Designing a minibinder against the JetD C-terminal domain

The starting design is a 64-residue minibinder that lays its first strand alongside a strand of the target, with a helix resting on the neighbouring surface. The target is a Wadjet protein JetD C-terminal domain-containing protein from Gammaproteobacteria. All structures and effects on binding described here come from computation, and none has been measured.

Target: MGQRERTAVKRRIGSGTQPYRCAVHYWGDIDTHDVAILDQLRAHLPDAESFLMDRETLMAHPSQWVTEPQPVRRDLPRLTREEQALYDDLRDNRIRPCLRLEQERIGFGWIERALDRLLLGRCA

Starting binder: QKHHDVIIIFFEIGGKVTEKEMLKTVDEIDEIMLEVLKNNGYKRKIERKKTKVSENVFRKDLIA

Predicted starting complex, target first:
Amino acid sequence: MGQRERTAVKRRIGSGTQPYRCAVHYWGDIDTHDVAILDQLRAHLPDAESFLMDRETLMAHPSQWVTEPQPVRRDLPRLTREEQALYDDLRDNRIRPCLRLEQERIGFGWIERALDRLLLGRCA
Amino acid sequence: QKHHDVIIIFFEIGGKVTEKEMLKTVDEIDEIMLEVLKNNGYKRKIERKKTKVSENVFRKDLIA
Repeated sequence: MGQRERTAVKRRIGSGTQPYRCAVHYWGDIDTHDVAILDQLRAHLPDAESFLMDRETLMAHPSQWVTEPQPVRRDLPRLTREEQALYDDLRDNRIRPCLRLEQERIGFGWIERALDRLLLGRCA
Repeated sequence: QKHHDVIIIFFEIGGKVTEKEMLKTVDEIDEIMLEVLKNNGYKRKIERKKTKVSENVFRKDLIA
């Protein structure tokens, strides 16, 4: 038998919003400030997802790491488990002090593969 | 200060969303993002470039 056809995932559209069936992804830098922005965005859009703000992306670009000035230290209550683990590592300097990966420094190939995965999921 | 953040919006394939509804949804999400940025001390000057309704509108945002 062939593989199952991909289908659009309706659950990603802002909780209970019926007329607008969409999924929202936020893409900022991998640093404490932009994770804090993701957290606050989720206060308005609880189902918002991050894009390329994950540990895998961070660890794939070590030559591009820079320093975040004045990192955020507050608790952020609206992160997924994986997002929380990464934020804790950034906030507590567990990888490198004040670690930042700017979105503009992510390799085009990495971005294209991630976009293709997202866009192919919509074409099913 | 950072000058841009990217919002990627996907509409359901085969859904019943019209061009007008998509643009209204994009405007609503943009207003939310501006409020969030203000609350985090960003003074933001945003130039959004929209080309065509449908998927092409949102692919332009990803290039910014």

Binder Val6, Ile8, Phe10 and Glu12 form backbone hydrogen bonds with target Trp27, His25, Ala23 and Arg21, respectively. The binder's helix runs from target Tyr20 past Leu45 and His44 to Gln40 and Ile37. Each variant mutates the incumbent, meaning the best binder so far, and is compared with it.

1. Ile32 to Arg makes predicted affinity fall sharply. Ile32 sits in the binder's helix against target His44 and Leu45, and with Arg the complex cannot be placed reliably. A long, charged side chain is probably a poor substitute in this largely nonpolar contact.

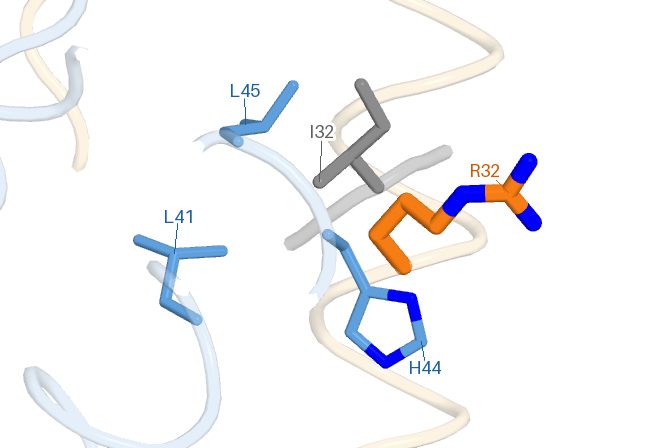
Ile32 to Arg near target Leu41, His44 and Leu45, with the old side chain gray, the new one orange and target residues blue. The close-ups each come from a single predicted structure, whose polar contacts are dashed; the discussion ignores those that don't recur across predictions.

2. Thr25 to Trp is predicted to be deleterious. The small helix residue lies against target Tyr20, whereas the Trp variant has no dependable binding arrangement. The indole may be too large for the space, though there are no trustworthy new contacts to confirm that.

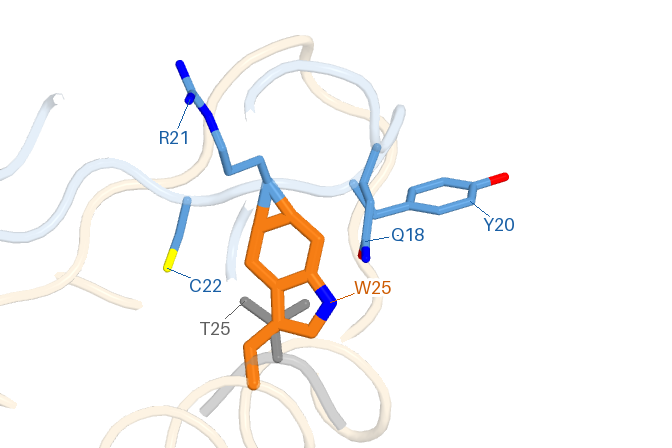
Thr25 to Trp beside target Tyr20, Arg21 and Cys22.

3. Ile8 to Leu with Ile29 to Val is predicted to be neutral. The binder repositions, and strand residue 8 trades its backbone bond to target His25 and its contact with Phe51 for packing against Tyr26. In the helix, Val29 keeps target Leu45 and adds Val24. Gains and losses may cancel, and the starting design remains the incumbent.

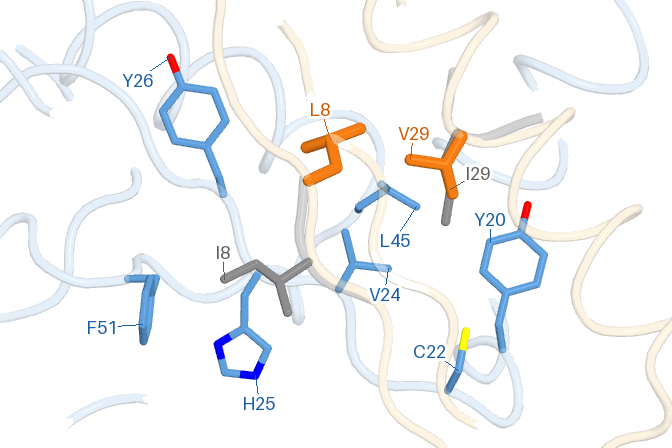
Ile8 to Leu and Ile29 to Val among target Val24, His25, Tyr26, Leu45 and Phe51.

4. With Glu12 to Leu and Tyr42 to Phe, predicted affinity decreases steeply. These loop residues originally meet target Arg21 and Ile37, respectively, and the variant yields no credible complex. Leu removes an acid beside an arginine and Phe removes a hydroxyl, so either could be responsible.

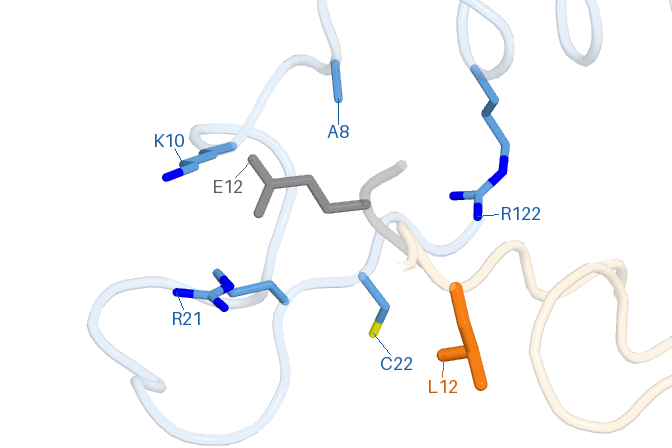
Glu12 to Leu, overlaid on the earlier design's pose, near target Lys10, Arg21 and Arg122.

5. Ile9 to Lys plus Arg59 to Val leaves predicted affinity essentially unchanged. Ile9 rests against target Cys22, while Lys only grazes Cys22 and Ala23. Position 59, in the third strand, makes no lasting contact either way. Binder Val53 picks up target Leu119 as binder Val36 loses Ile37, perhaps an even trade. Neither mutation is kept.

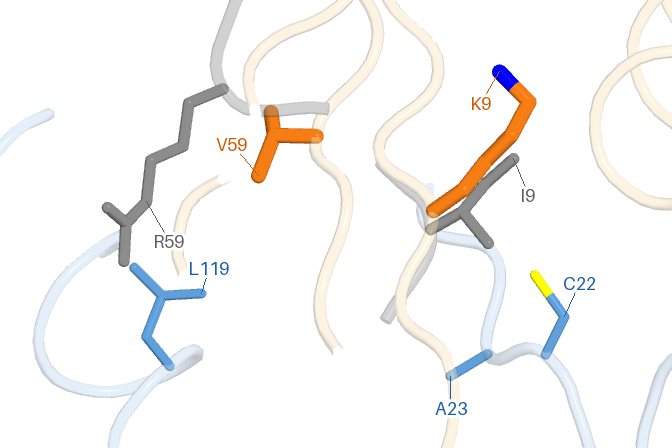
Ile9 to Lys and Arg59 to Val, shown with target Cys22, Ala23 and Leu119.

6. Predicted affinity falls for Val36 to Leu with Asn40 to Thr. As the binder moves, helix residue 36 keeps target Gln40 but exchanges Ile37 for Leu41. Thr40 meets target Ile37 and lacks the hydrogen bond Asn made to Gln40. The lost bond or the larger Leu could matter, but this pair cannot separate them.

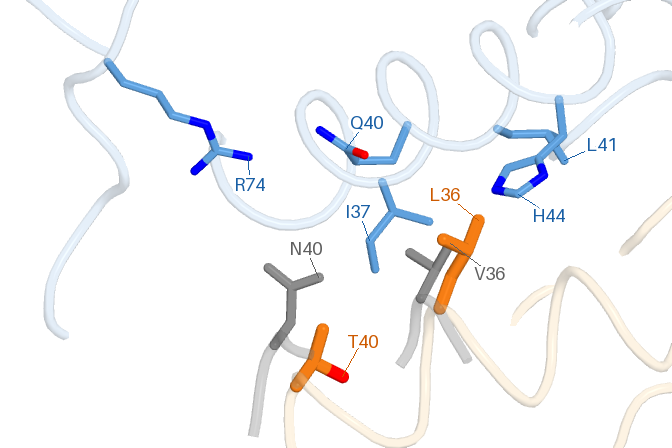
Val36 to Leu and Asn40 to Thr facing target Ile37, Gln40 and Leu41.

7. Lys2 to Leu with Asp5 to Asn is predicted to be strongly beneficial. Asn5, in the first strand, preserves the hydrogen bond and packing with target Tyr26 while removing a negative charge close to target Asp34, which plausibly relieves repulsion. Loop position 2 has no consistent contact before or after. Binder His4, Met33 and Val57 also gain contacts with target Gln103, Leu41 and Leu119, respectively. The credit cannot be divided here, and both mutations enter the new incumbent.

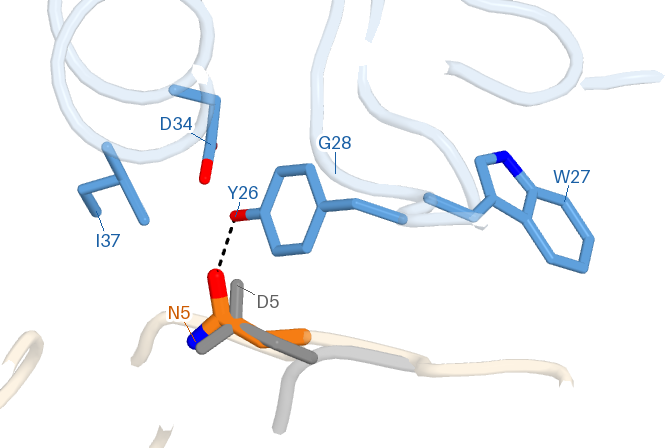
Asp5 to Asn beside target Tyr26 and Asp34.

8. Combining Phe10 to Tyr and Tyr42 to Lys brings a large decrease in predicted affinity. Phe10 pairs with the backbone of target Ala23 and nestles among His25, Leu118, Leu119 and Arg122. In the displaced complex, Tyr10 gives these up for Val24. Lys42 reaches target His33 and Ile37, but also lies near the like-charged Arg100. Both a hydroxyl in a greasy pocket and charge repulsion are plausible costs.

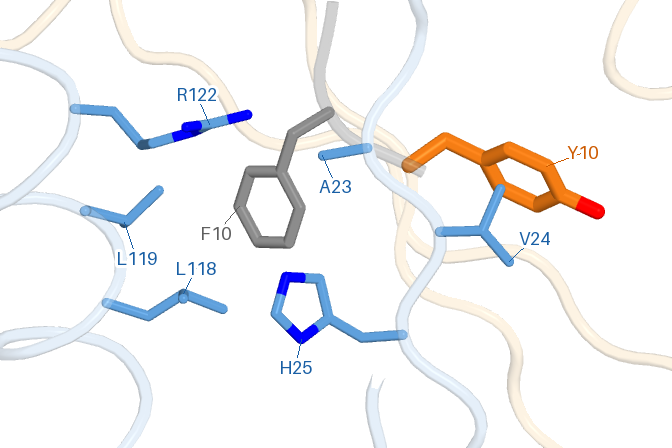
Phe10 to Tyr among target Ala23, Val24, His25, Leu118, Leu119 and Arg122.

9. His4 to Phe is predicted to be strongly deleterious. Early in the first strand, His4 touches target Gln103 and hydrogen-bonds to Glu104, whereas Phe holds on to neither. Farther along, binder Ile13 loses target Cys123. A purely nonpolar ring seems ill suited to these polar neighbours.

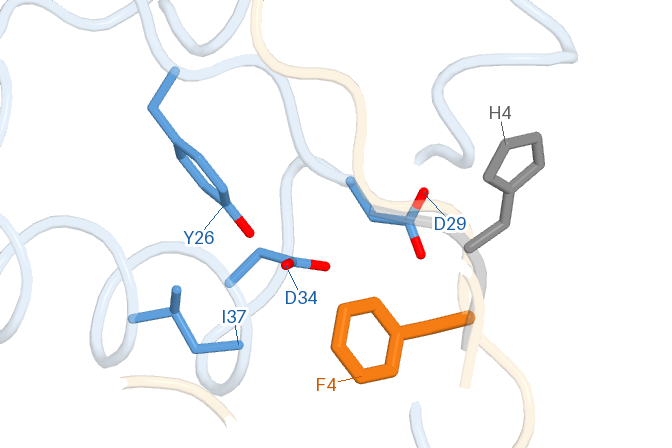
His4 to Phe, with the old binder overlaid on the new pose, near target Tyr26, Asp29 and Asp34.

10. For Ile8 to Leu with Glu21 to Asp, predicted affinity falls a long way. The local contacts explain little: Leu8 retains target His25 and Phe51, and helix residue Asp21 retains Tyr20. Elsewhere, the binder loses target Gln103, Cys123 and Leu119. Leu8 was tolerated in variant 3, but with a different partner and background, so Asp21 cannot be singled out.

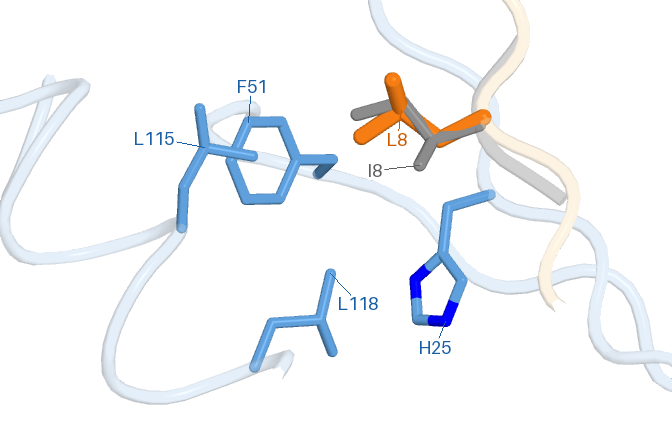
Ile8 to Leu near target His25, Phe51, Leu115 and Leu118.

11. Ile8 to Gln alone also causes a large fall in predicted affinity. The backbone bond to target His25 survives, but the side chain leaves Phe51 for Trp27, and contacts with target Gln103, Cys123 and Leu119 again disappear. This suggests that strand pairing is not enough and that the site prefers a hydrophobic side chain.

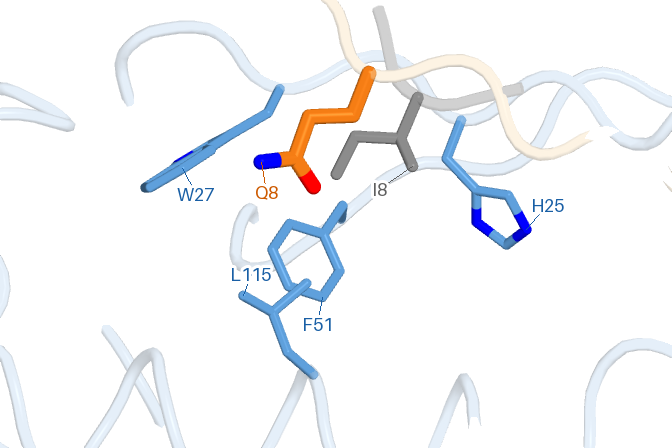
Ile8 to Gln near target His25, Trp27 and Phe51.

12. Met22 to Phe together with Thr25 to Ala is predicted to be highly deleterious. Phe22 gives the helix a new contact with target Cys22, but Ala25 only brushes that residue and loses Thr's hydrogen bond and packing with Tyr20. The binder moves, and its Asn5 loses the bond to target Tyr26. Added bulk at 22 or the missing hydroxyl at 25 could be the cause.

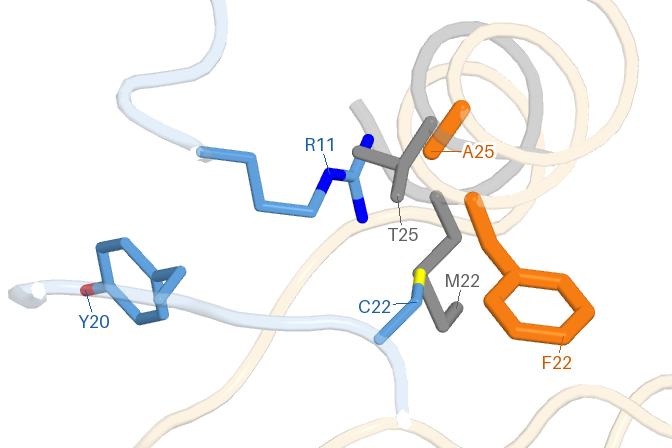
Met22 to Phe and Thr25 to Ala near target Arg11, Tyr20 and Cys22.

13. Predicted affinity decreases greatly with Leu37 to Phe. This helix position contacts target Ile37 in both designs, but the binder resettles. Its Phe11 loses target Tyr20, its Thr25 no longer bonds to that residue, and its Ile13 leaves Cys123. The rigid ring may be accommodated only at the expense of distant contacts.

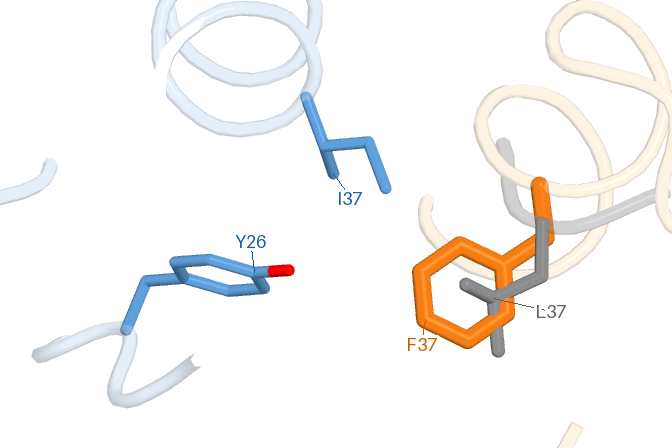
Leu37 to Phe beside target Tyr26 and Ile37.

14. Val6 to Leu with Glu21 to Phe sends predicted affinity far down. In the incumbent, Val6 pairs with and rests against target Trp27, while Glu21 engages Tyr20. The variant's placement is too uncertain to interpret. Leu favors strands less than Val does, and Phe replaces a charge with a bulky ring, so both are suspects.

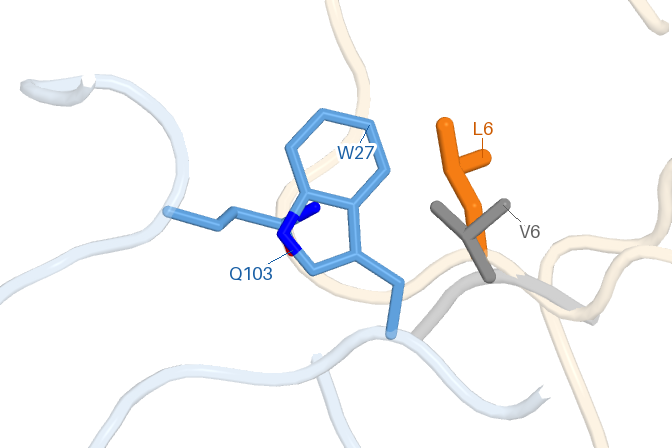
Val6 to Leu near target Trp27 and Gln103.

15. The pair Glu21 to Val and Asn40 to Asp is predicted to be severely deleterious. Glu21 contacts target Tyr20, and Asn40 touches target Ile37 and bonds to Gln40, but no reliable complex emerges after mutation. Val is a poor helix former, and Asp puts a charge beside a hydrophobic residue. Every change at position 21 has accompanied a large predicted loss, though always with a second mutation.

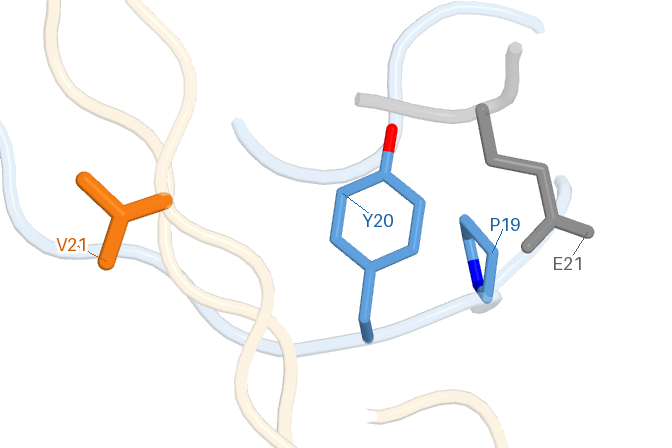
Glu21 to Val, overlaid on the earlier design's pose, beside target Pro19 and Tyr20.

16. With His4 to Val and Val36 to Ile, predicted affinity falls substantially. Val4 keeps target Gln103 but cannot hydrogen-bond to Glu104. Ile36 spreads from target Gln40 onto Ile37, Leu41 and His44, while binder Ile29 and Val57 lose target Val24 and Leu119. The extra local packing does not rescue the pair, which may suffer from crowding at 36 or lost polarity at 4.

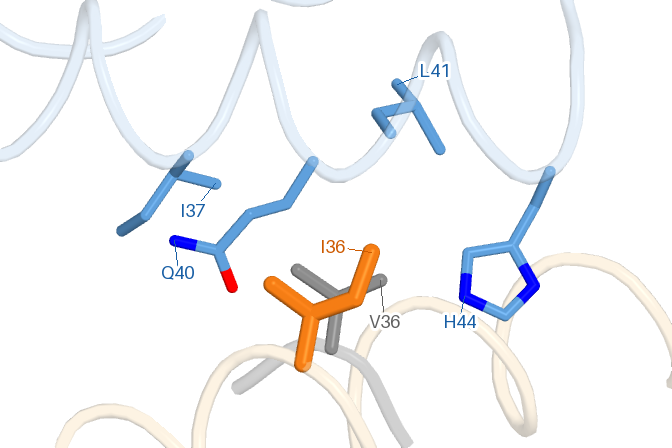
Val36 to Ile facing target Ile37, Gln40, Leu41 and His44.

17. His4 to Arg increases predicted affinity. Arg stays against target Gln103, yet the hydrogen bond to Glu104 goes, as does the one from binder Asn40 to target Gln40. The contacts therefore do not explain the gain. A flexible, positive side chain may suit the nearby acidic surface, which would fit the poorer results with Phe and Val. Arg4 joins the incumbent.

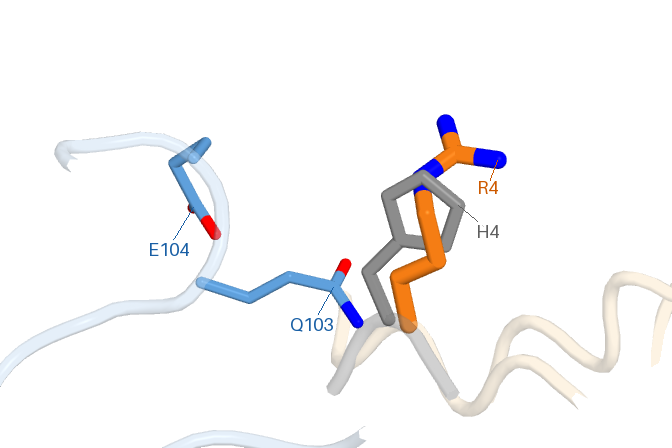
His4 to Arg beside target Gln103 and Glu104.

18. Reverting Leu2 to Lys makes predicted affinity fall sharply. Leu2 has no persistent target contact, and Lys only skims target Glu104. New hydrogen bonds from binder Asn5 to target Asp34 and binder Asn40 to target Gln40 do not compensate. The contacts offer no clear reason, but this single change shows that Leu2 matters in this background, so the gain in variant 7 cannot be assigned to Asn5 alone.

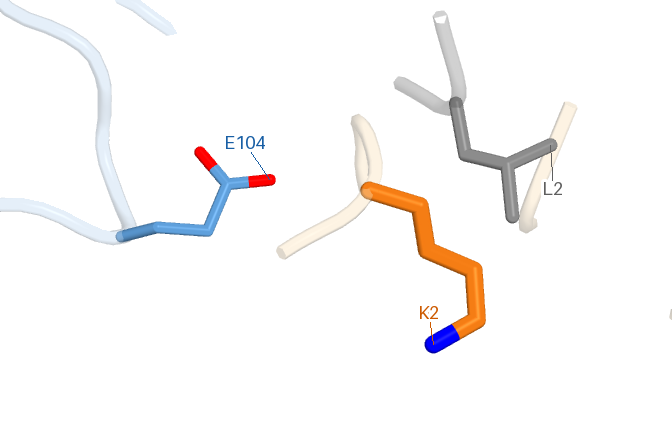
Leu2 to Lys, with the old binder overlaid on the new pose, near target Glu104.

The best design overall is variant 17, carrying Lys2 to Leu, His4 to Arg and Asp5 to Asn. Its interface is modelled with confidence, and its predicted affinity is far above that of the start.

Final binder: QLHRNVIIIFFEIGGKVTEKEMLKTVDEIDEIMLEVLKNNGYKRKIERKKTKVSENVFRKDLIA

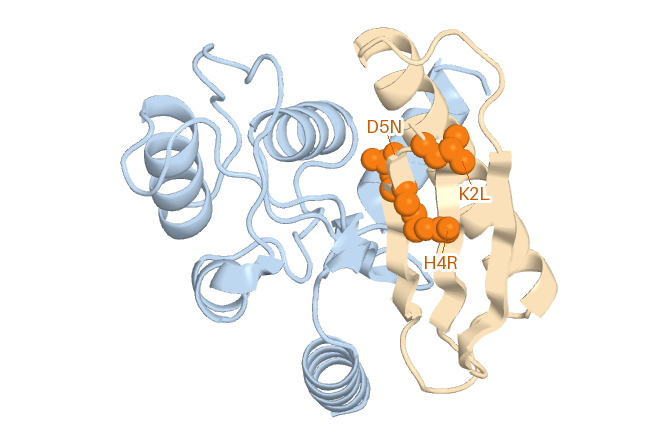
The final complex, with the target pale blue, the binder pale orange and side chains that differ from the start as orange spheres.

For this target, the predictions favor a binder strand paired through positions 6, 8, 10 and 12, with hydrophobic Ile8 against target Phe51 and Phe10 in the pocket by Leu118 and Leu119. At the binder's N-terminus, they favor Leu at 2, Arg at 4 and, with less direct evidence, neutral Asn at 5 near target Asp34.

Along the helix, the favored design has small, polar Thr25 by target Tyr20 and aliphatic residues at 29, 32, 36 and 37 across target Val24, Leu45, Gln40 and Ile37. Binder Glu28 and Glu35 form modelled salt bridges with target Arg12 and Arg6, although neither was varied, and Glu21 looks worth retaining. The clearest things to avoid, each seen as a single mutation, are Lys at 2, Phe at 4, Gln at 8, Arg at 32 and large aromatic rings at 25 or 37.